Side-chain replacements in a minibinder against the YdaS antitoxin

A glycine, flanked by a proline and an arginine, lies in a helical stretch of the binding site on YdaS, the antitoxin of the YdaST toxin-antitoxin system from Burkholderiaceae. Facing it is a 65-residue minibinder whose interface is built from two helices and a loop.

Target sequence: MDMLNHTPNPNVAEALDLLGGDSAVARLLNVRPWAISKWRKSIPPGRVLWLAEQTGWRKTPHQLCPEIYPNERDGMPLSLQLAQVPA

Starting binder: SALQLLEEIADLEVAIRTLRRQIREEPGMSDEQRRQARRPIRIFKRYVRRLRRAAGEPDEEDEED

The predicted pose of the binder on its target:
């Protein structure tokens, strides 16, 4: 059921593969792998932040869904934004 | 199914809470940056409204205002 976004995003597939594939992600959420395979076509928007966090922010919310998170650091925690050294 | 829609709503509400907390904790955010950071929250609230309507689309009389 397509509700939000019809455009496939290869970063979603890459994020799932970084986590060990559909079965590994399904185990984390205690769901069937079929539920995760559907994300390769259309990730639920409410899961974008969760998926980014699971990758250790190697895939950011911007990379996973730039239409919702248009800035590179949108949706990322403050601790990651503070990695730069102040003067 | 209605159960799947409710689960999607719950996920969006968690995302909204996470984004609100991040904005609250970000020091030095300009008004424009804050407005841009709130954009996903507005989008998610609109999605939640539509999902709730889809999950509970009974043919009923008008609700009281």
């Amino acid at each position: 059921m397509d509700m939000l976004n019809h455009t496939p995003n290869p970063n979603v597939a890459e994020a799932l593969d970084l986590l060990g594939g559909d079965s590994a992600v399904a185990r984390l959420l205690n769901v069937r792998p079929w539920a995760i395979s559907k994300w390769r076509k259309s990730i639920p928007p409410g899961r974008v932040l969760w998926l980014a966090e699971q990758t250790g922010w190697r895939k950011t919310p911007h990379q996973l869904c730039p239409e919702i998170y248009p800035n590179e650091r949108d949706g990322m925690p403050l601790s990651l934004q503070l990695a730069q050294v102040p003067a | 199914s209605a159960l799947q829609l409710l689960e999607e709503i719950a996920d969006l509400e968690v995302a909204i809470r996470t984004l609100r907390r991040q904005i609250r904790e970000e020091p030095g955010m300009s008004d424009e940056q804050r407005r841009q950071a709130r954009r996903p929250i507005r989008i998610f609230k609109r999605y939640v409204r539509r999902l709730r309507r889809a999950a509970g689309e009974p043919d009923e009389e008008d609700e009281e205002d």

On the binder's first helix, Asp11 forms a salt bridge with target Arg47, Leu12 covers target Pro45 and Gly46, Thr18 and Leu19 meet target Leu49, and Gln22 hydrogen-bonds to the backbone of target Gly75. Glu26, in the binder's loop, rests on target Leu78. The second helix lays Pro40, Phe44 and Tyr47 across the target's Pro45, Ile68 and Tyr69.

All structures and binding outcomes here are computational estimates, and none has been measured. Each mutant is made from, and compared with, the best binder so far, called the template.

The first mutant changes Ala15 to Ile, and predicted binding is much weaker. Ala15, on the first helix, only grazes target Gly46 and Leu49, and with isoleucine no reliable complex is predicted. A light contact need not mean spare room, and the branched side chain probably crowds the target.

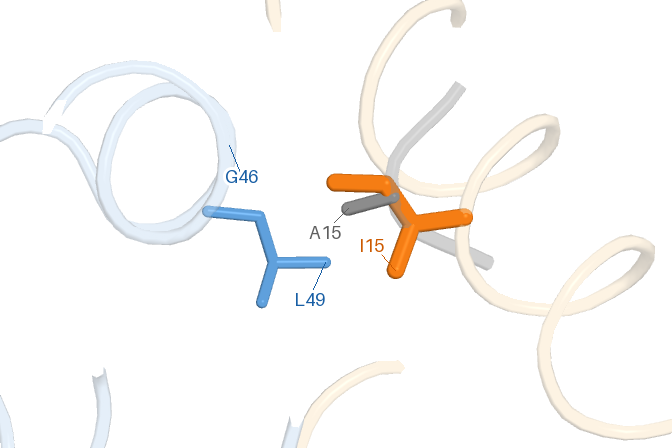
Ala15 to Ile beside target Gly46 and Leu49, with the old side chain gray, the new one orange and target residues blue. In every panel, a dashed line is a polar contact in that particular model; the description keeps to bonds found in a majority of the models.

Combining Asp11 to Gly, Phe44 to Arg and Leu51 to Phe makes predicted affinity fall sharply. The binder can no longer be placed with confidence. Glycine cannot form the salt bridge to target Arg47, and arginine brings charge to a nonpolar patch, while binder Leu51 has no steady contact to lose. The three effects cannot be separated.

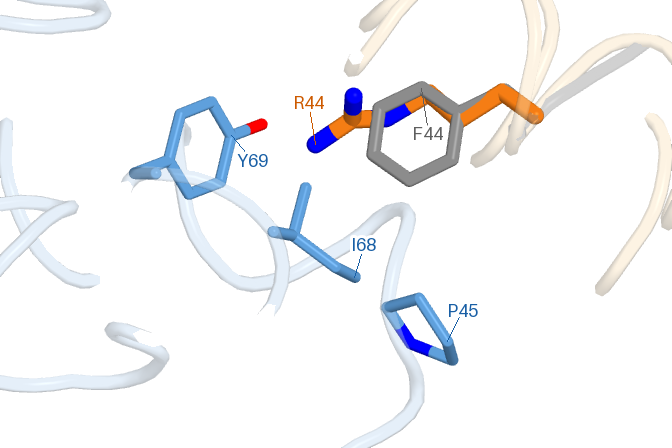
Phe44 to Arg, laid onto the template's pose, with target Pro45, Ile68 and Tyr69.

With Leu5 to Pro, Ala15 to Leu and Leu19 to Ile, the modelled interaction gets far weaker, and no dependable arrangement emerges. Proline may disturb the first helix, leucine may overfill position 15, and isoleucine may fit target Leu49 less well than binder Leu19 does.

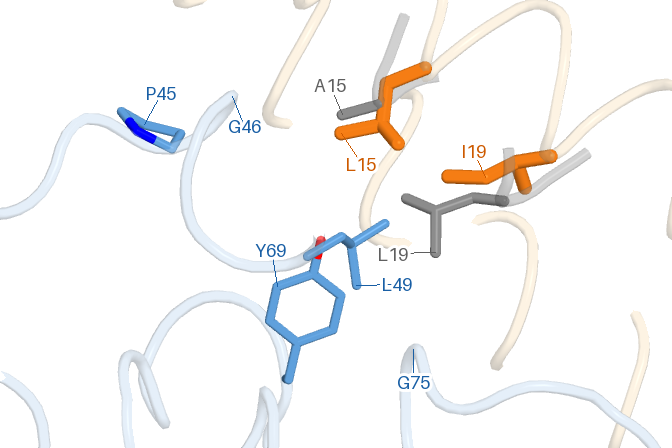
Ala15 to Leu and Leu19 to Ile near target Pro45, Gly46, Leu49, Tyr69 and Gly75.

Changing Glu26 to Tyr is expected to enhance affinity. From the binder's loop, glutamate meets only target Leu78, whereas tyrosine also reaches target Leu82. An aromatic ring plausibly suits these leucines better than a carboxylate does. This mutant becomes the template.

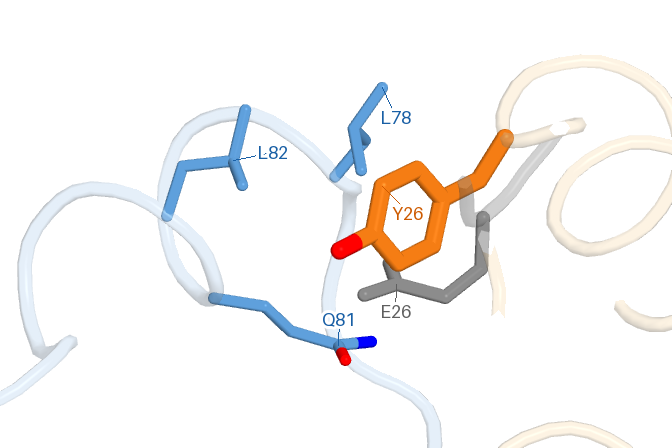
Glu26 to Tyr beside target Leu78, Gln81 and Leu82.

When Ala15 to Ile is made on the new template, predicted affinity again falls steeply. The light contact with target Gly46 and Leu49 gives way to an uncertain pose, so the improved loop apparently cannot offset bulk here.

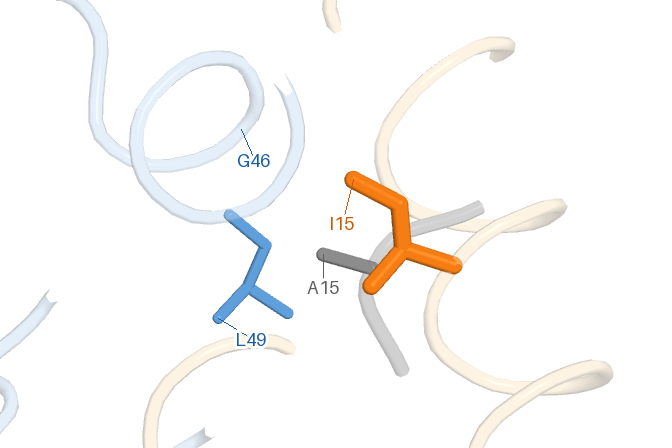
Ala15 to Ile with target Gly46 and Leu49.

The combination of Gln22 to Phe, Arg39 to Glu and Ile43 to Val is predicted to be very harmful. Phe22 spreads over target Trp57, Gly75, Met76 and Pro77 but gives up the backbone hydrogen bond to Gly75. On the second helix, Arg39 bonds to the backbone of target Ile68 and leans on target Pro70, while binder Ile43 brushes that same isoleucine. Neither of their replacements holds a steady contact, and the new packing evidently does not cover the combined losses.

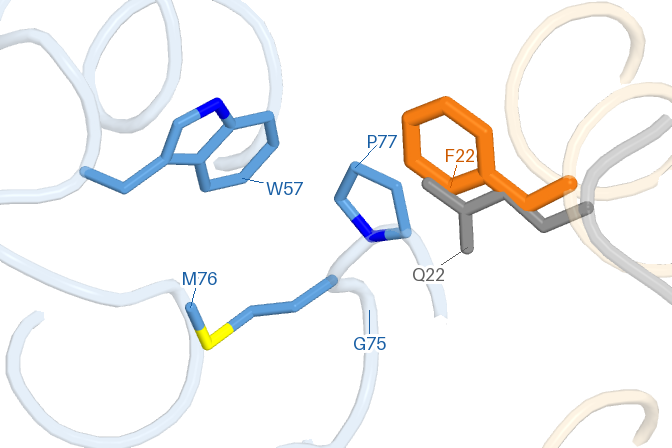
Gln22 to Phe among target Trp57, Gly75, Met76 and Pro77.

Predicted binding is weaker for Tyr26 to Met. Methionine keeps target Leu78 but trades target Leu82 for the polar Gln81. Although binder Leu19 and Gln22 gain packing against target Tyr69 and Gly75 respectively, the ring seems a better cover for the leucine pair, and Tyr26 stays.

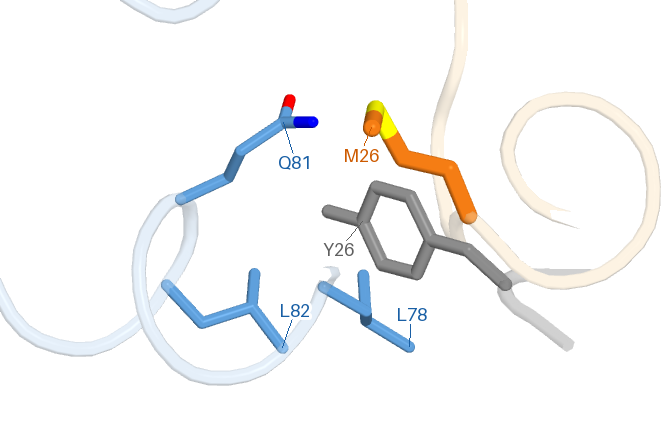
Tyr26 to Met beside target Leu78, Gln81 and Leu82.

Arg39 to Ile is expected to reduce affinity. Isoleucine still lies against target Pro70, but its side chain cannot donate a hydrogen bond to the backbone of target Ile68. Losing arginine's reach and polar tip is the likely cost.

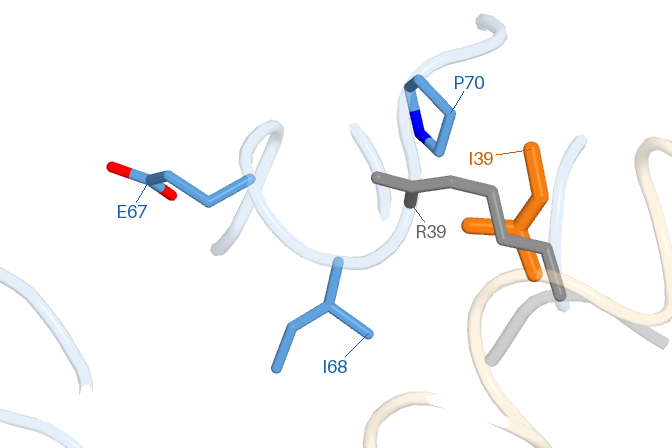
Arg39 to Ile near target Glu67, Ile68 and Pro70.

With Ala15 to Ser, Phe44 to Leu and Tyr47 to Ile together, predicted affinity rises. Serine remains small and adds a hydrogen bond to the backbone of target Gly46. Binder Leu44 and Ile47 both settle on target Ile68, leaving the contacts that the rings made with target Pro45 and Tyr69. Elsewhere, binder Pro40 gains target Asp74, and binder Asp11 keeps its salt bridge to target Arg47 but no longer packs against it. No single replacement can be credited, and all three enter the template.

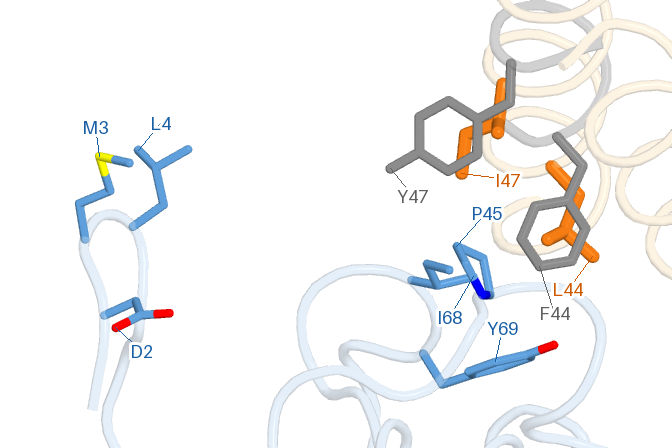
Phe44 to Leu and Tyr47 to Ile, with target residues including Met3, Pro45, Ile68 and Tyr69.

The next mutant carries Ser15 to Ile, Gln22 to Tyr and Tyr26 to Gln, and its predicted binding is much weaker. Ile15 touches target Leu49 but lacks the hydrogen bond. Binder Asp11 and Leu12 lose target Gly46, and the salt bridge breaks, as though the first helix were wedged away. Binder Tyr22 only skims the target, and Gln26 retains target Leu78. The earlier single replacements make Ile15 the leading suspect.

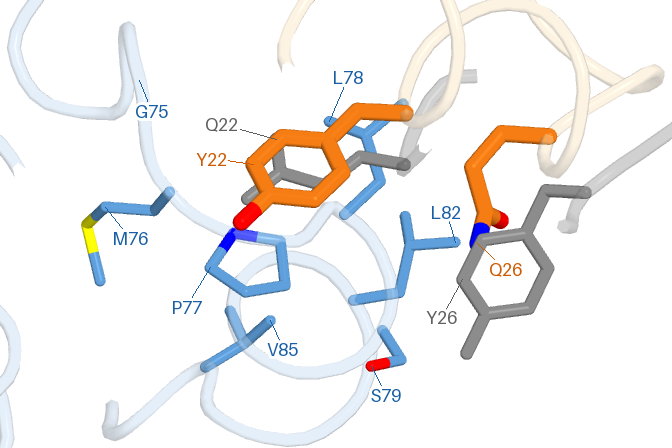
Gln22 to Tyr and Tyr26 to Gln along target Gly75 through Ser79, Leu82 and Val85.

For Asp11 to Glu, Ser15 to Gly and Tyr26 to Glu, the modelled interaction gets weaker. Glu11 preserves the salt bridge and adds packing against target Arg47. Glycine, however, forfeits the bond to target Gly46, and Glu26 returns a charge to target Leu78. Either could contribute to the decline.

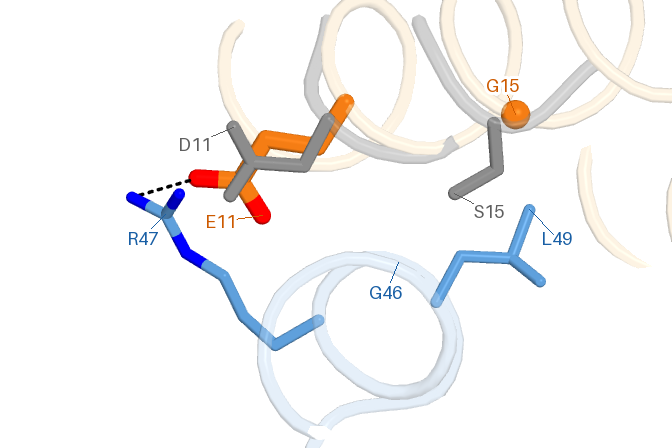
Asp11 to Glu and Ser15 to Gly beside target Gly46, Arg47 and Leu49.

Pro40 to Glu is expected to reduce affinity greatly. The proline, on the second helix, fits against target Tyr69 and Asp74. Glutamate keeps both and adds target Ile68, but its carboxylate lies close to that of the aspartate. Repulsion probably outweighs the added contact.

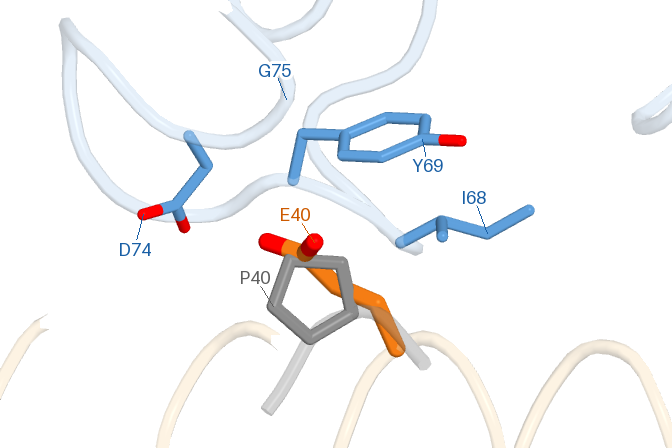
Pro40 to Glu near target Ile68, Tyr69, Asp74 and Gly75.

Met29 to Trp leaves predicted affinity about the same. Methionine in the binder's loop rests on target Leu78, while tryptophan only brushes target Gln81. The contacts do not explain why this loss is tolerated. The template is unchanged.

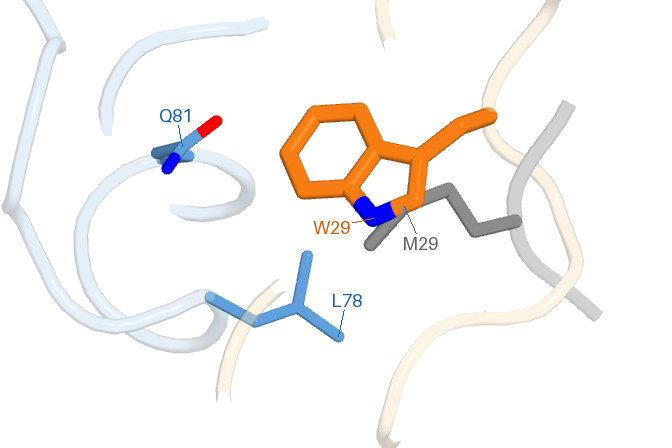
Met29 to Trp beside target Leu78 and Gln81.

Together, Leu19 to Lys, Ala37 to Ser and Arg39 to Gly are predicted to be severely harmful, leaving no trustworthy pose. Lysine puts a charge where leucine meets target Leu49, and glycine removes the side chain lying on target Pro70 and may loosen the helix. Binder Ala37 has no steady target contact, though its replacement cannot be ruled out as a cause.

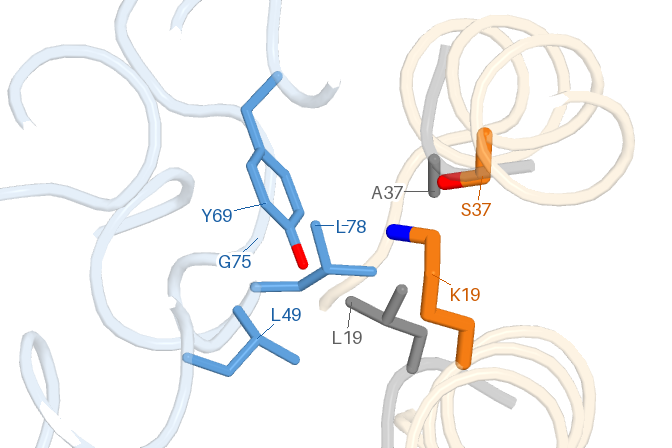
Leu19 to Lys and Ala37 to Ser, laid onto the template's pose, with target Leu49, Tyr69, Gly75 and Leu78.

Predicted affinity falls with Gln36 to Tyr. Glutamine, on the second helix, lightly touches target Asn71 and Asp74, and tyrosine presses more firmly on the asparagine alone. These contacts offer no clear reason for the decline.

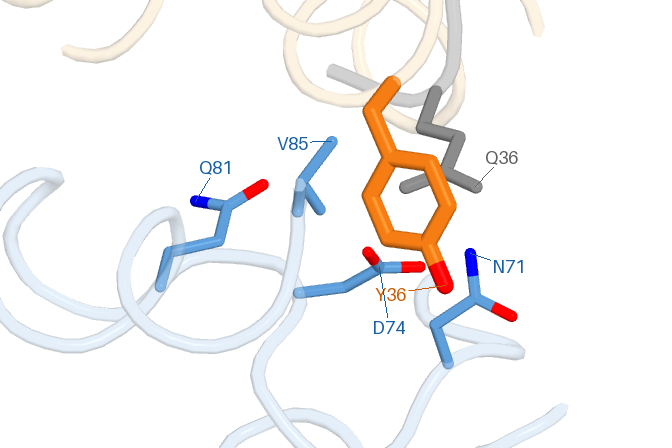
Gln36 to Tyr near target Asn71, Asp74, Gln81 and Val85.

Pro40 to Trp makes predicted binding far weaker. The compact fit against target Tyr69 and Asp74 gives way to a complex that cannot be modelled reliably, probably because the indole is too large for this space.

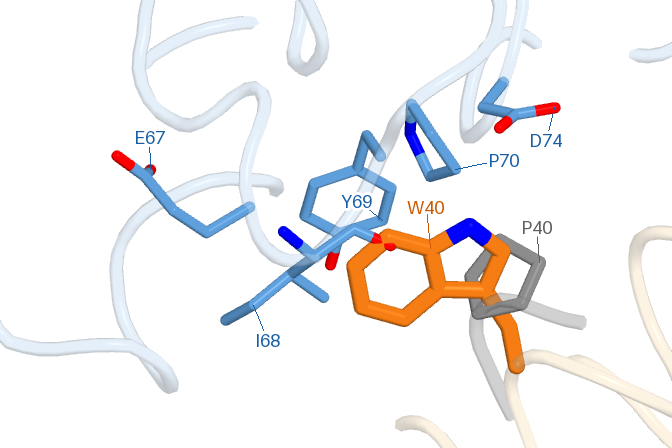
Pro40 to Trp, laid onto the template's pose, with target Glu67 through Pro70 and Asp74.

With Thr18 to Met, Pro40 to His and Leu44 to Ile, the modelled interaction gets much weaker, and the binder's placement is uncertain. The original residues meet target Leu49, Tyr69 and Ile68 respectively. Histidine is suspect given the other results at position 40, but its effect is not isolated.

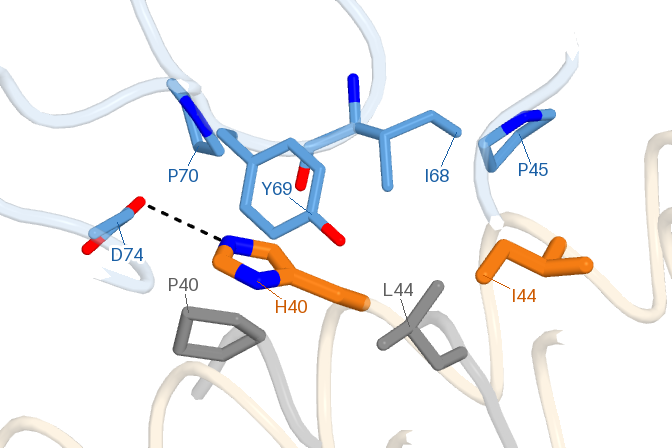
Pro40 to His and Leu44 to Ile near target Pro45, Ile68, Tyr69, Pro70 and Asp74.

Met29 to Leu makes predicted binding stronger. Leucine keeps the contact with target Leu78, and binder Tyr26 regains target Leu82, which it no longer reaches in the template. The less flexible side chain may help seat the loop on both leucines. This replacement is kept.

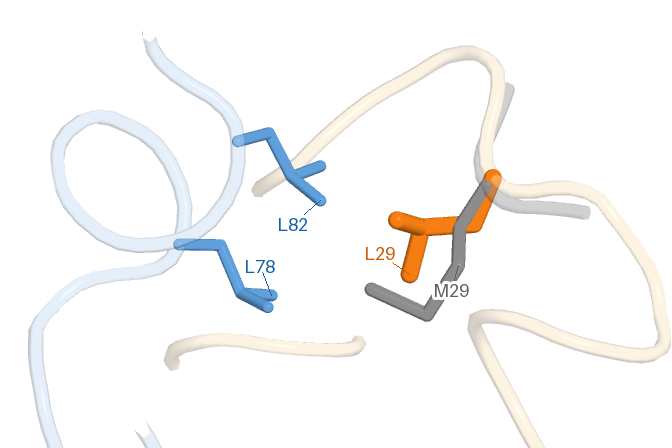
Met29 to Leu beside target Leu78 and Leu82.

The best design overall therefore carries Ala15 to Ser, Glu26 to Tyr, Met29 to Leu, Phe44 to Leu and Tyr47 to Ile. Its predicted binding is far stronger than that of the starting binder, and its interface is modelled with confidence.

Final binder: SALQLLEEIADLEVSIRTLRRQIREYPGLSDEQRRQARRPIRILKRIVRRLRRAAGEPDEEDEED

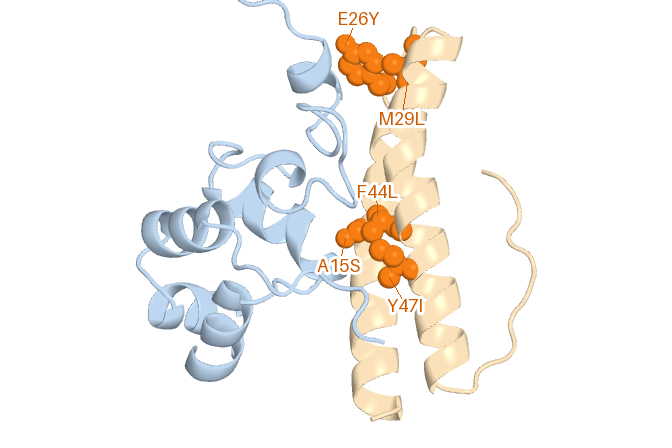
The final complex, with the target pale blue, the binder pale orange and side chains that differ from the start as orange spheres.

Along the binder's first helix, the predictions favor a close approach to target Gly46, with Leu12 against it and a small residue at position 15, where serine can bond to the target backbone. An acidic residue at 11 pairs with target Arg47, while Thr18 and a nonpolar Leu19 cover target Leu49. In the binder's loop, they favor tyrosine at 26 and leucine at 29 over target Leu78 and Leu82, a patch that binder Gln22 and Gln33 also touch.

On the second helix, the favored pattern is arginine at 39 beside target Pro70, a compact proline at 40 against target Tyr69 and Asp74, and aliphatic residues at 43, 44 and 47 around target Ile68, although these last three are never varied alone. The predictions argue most clearly against bulk at binder positions 15 and 40, and against a negative charge next to target Asp74.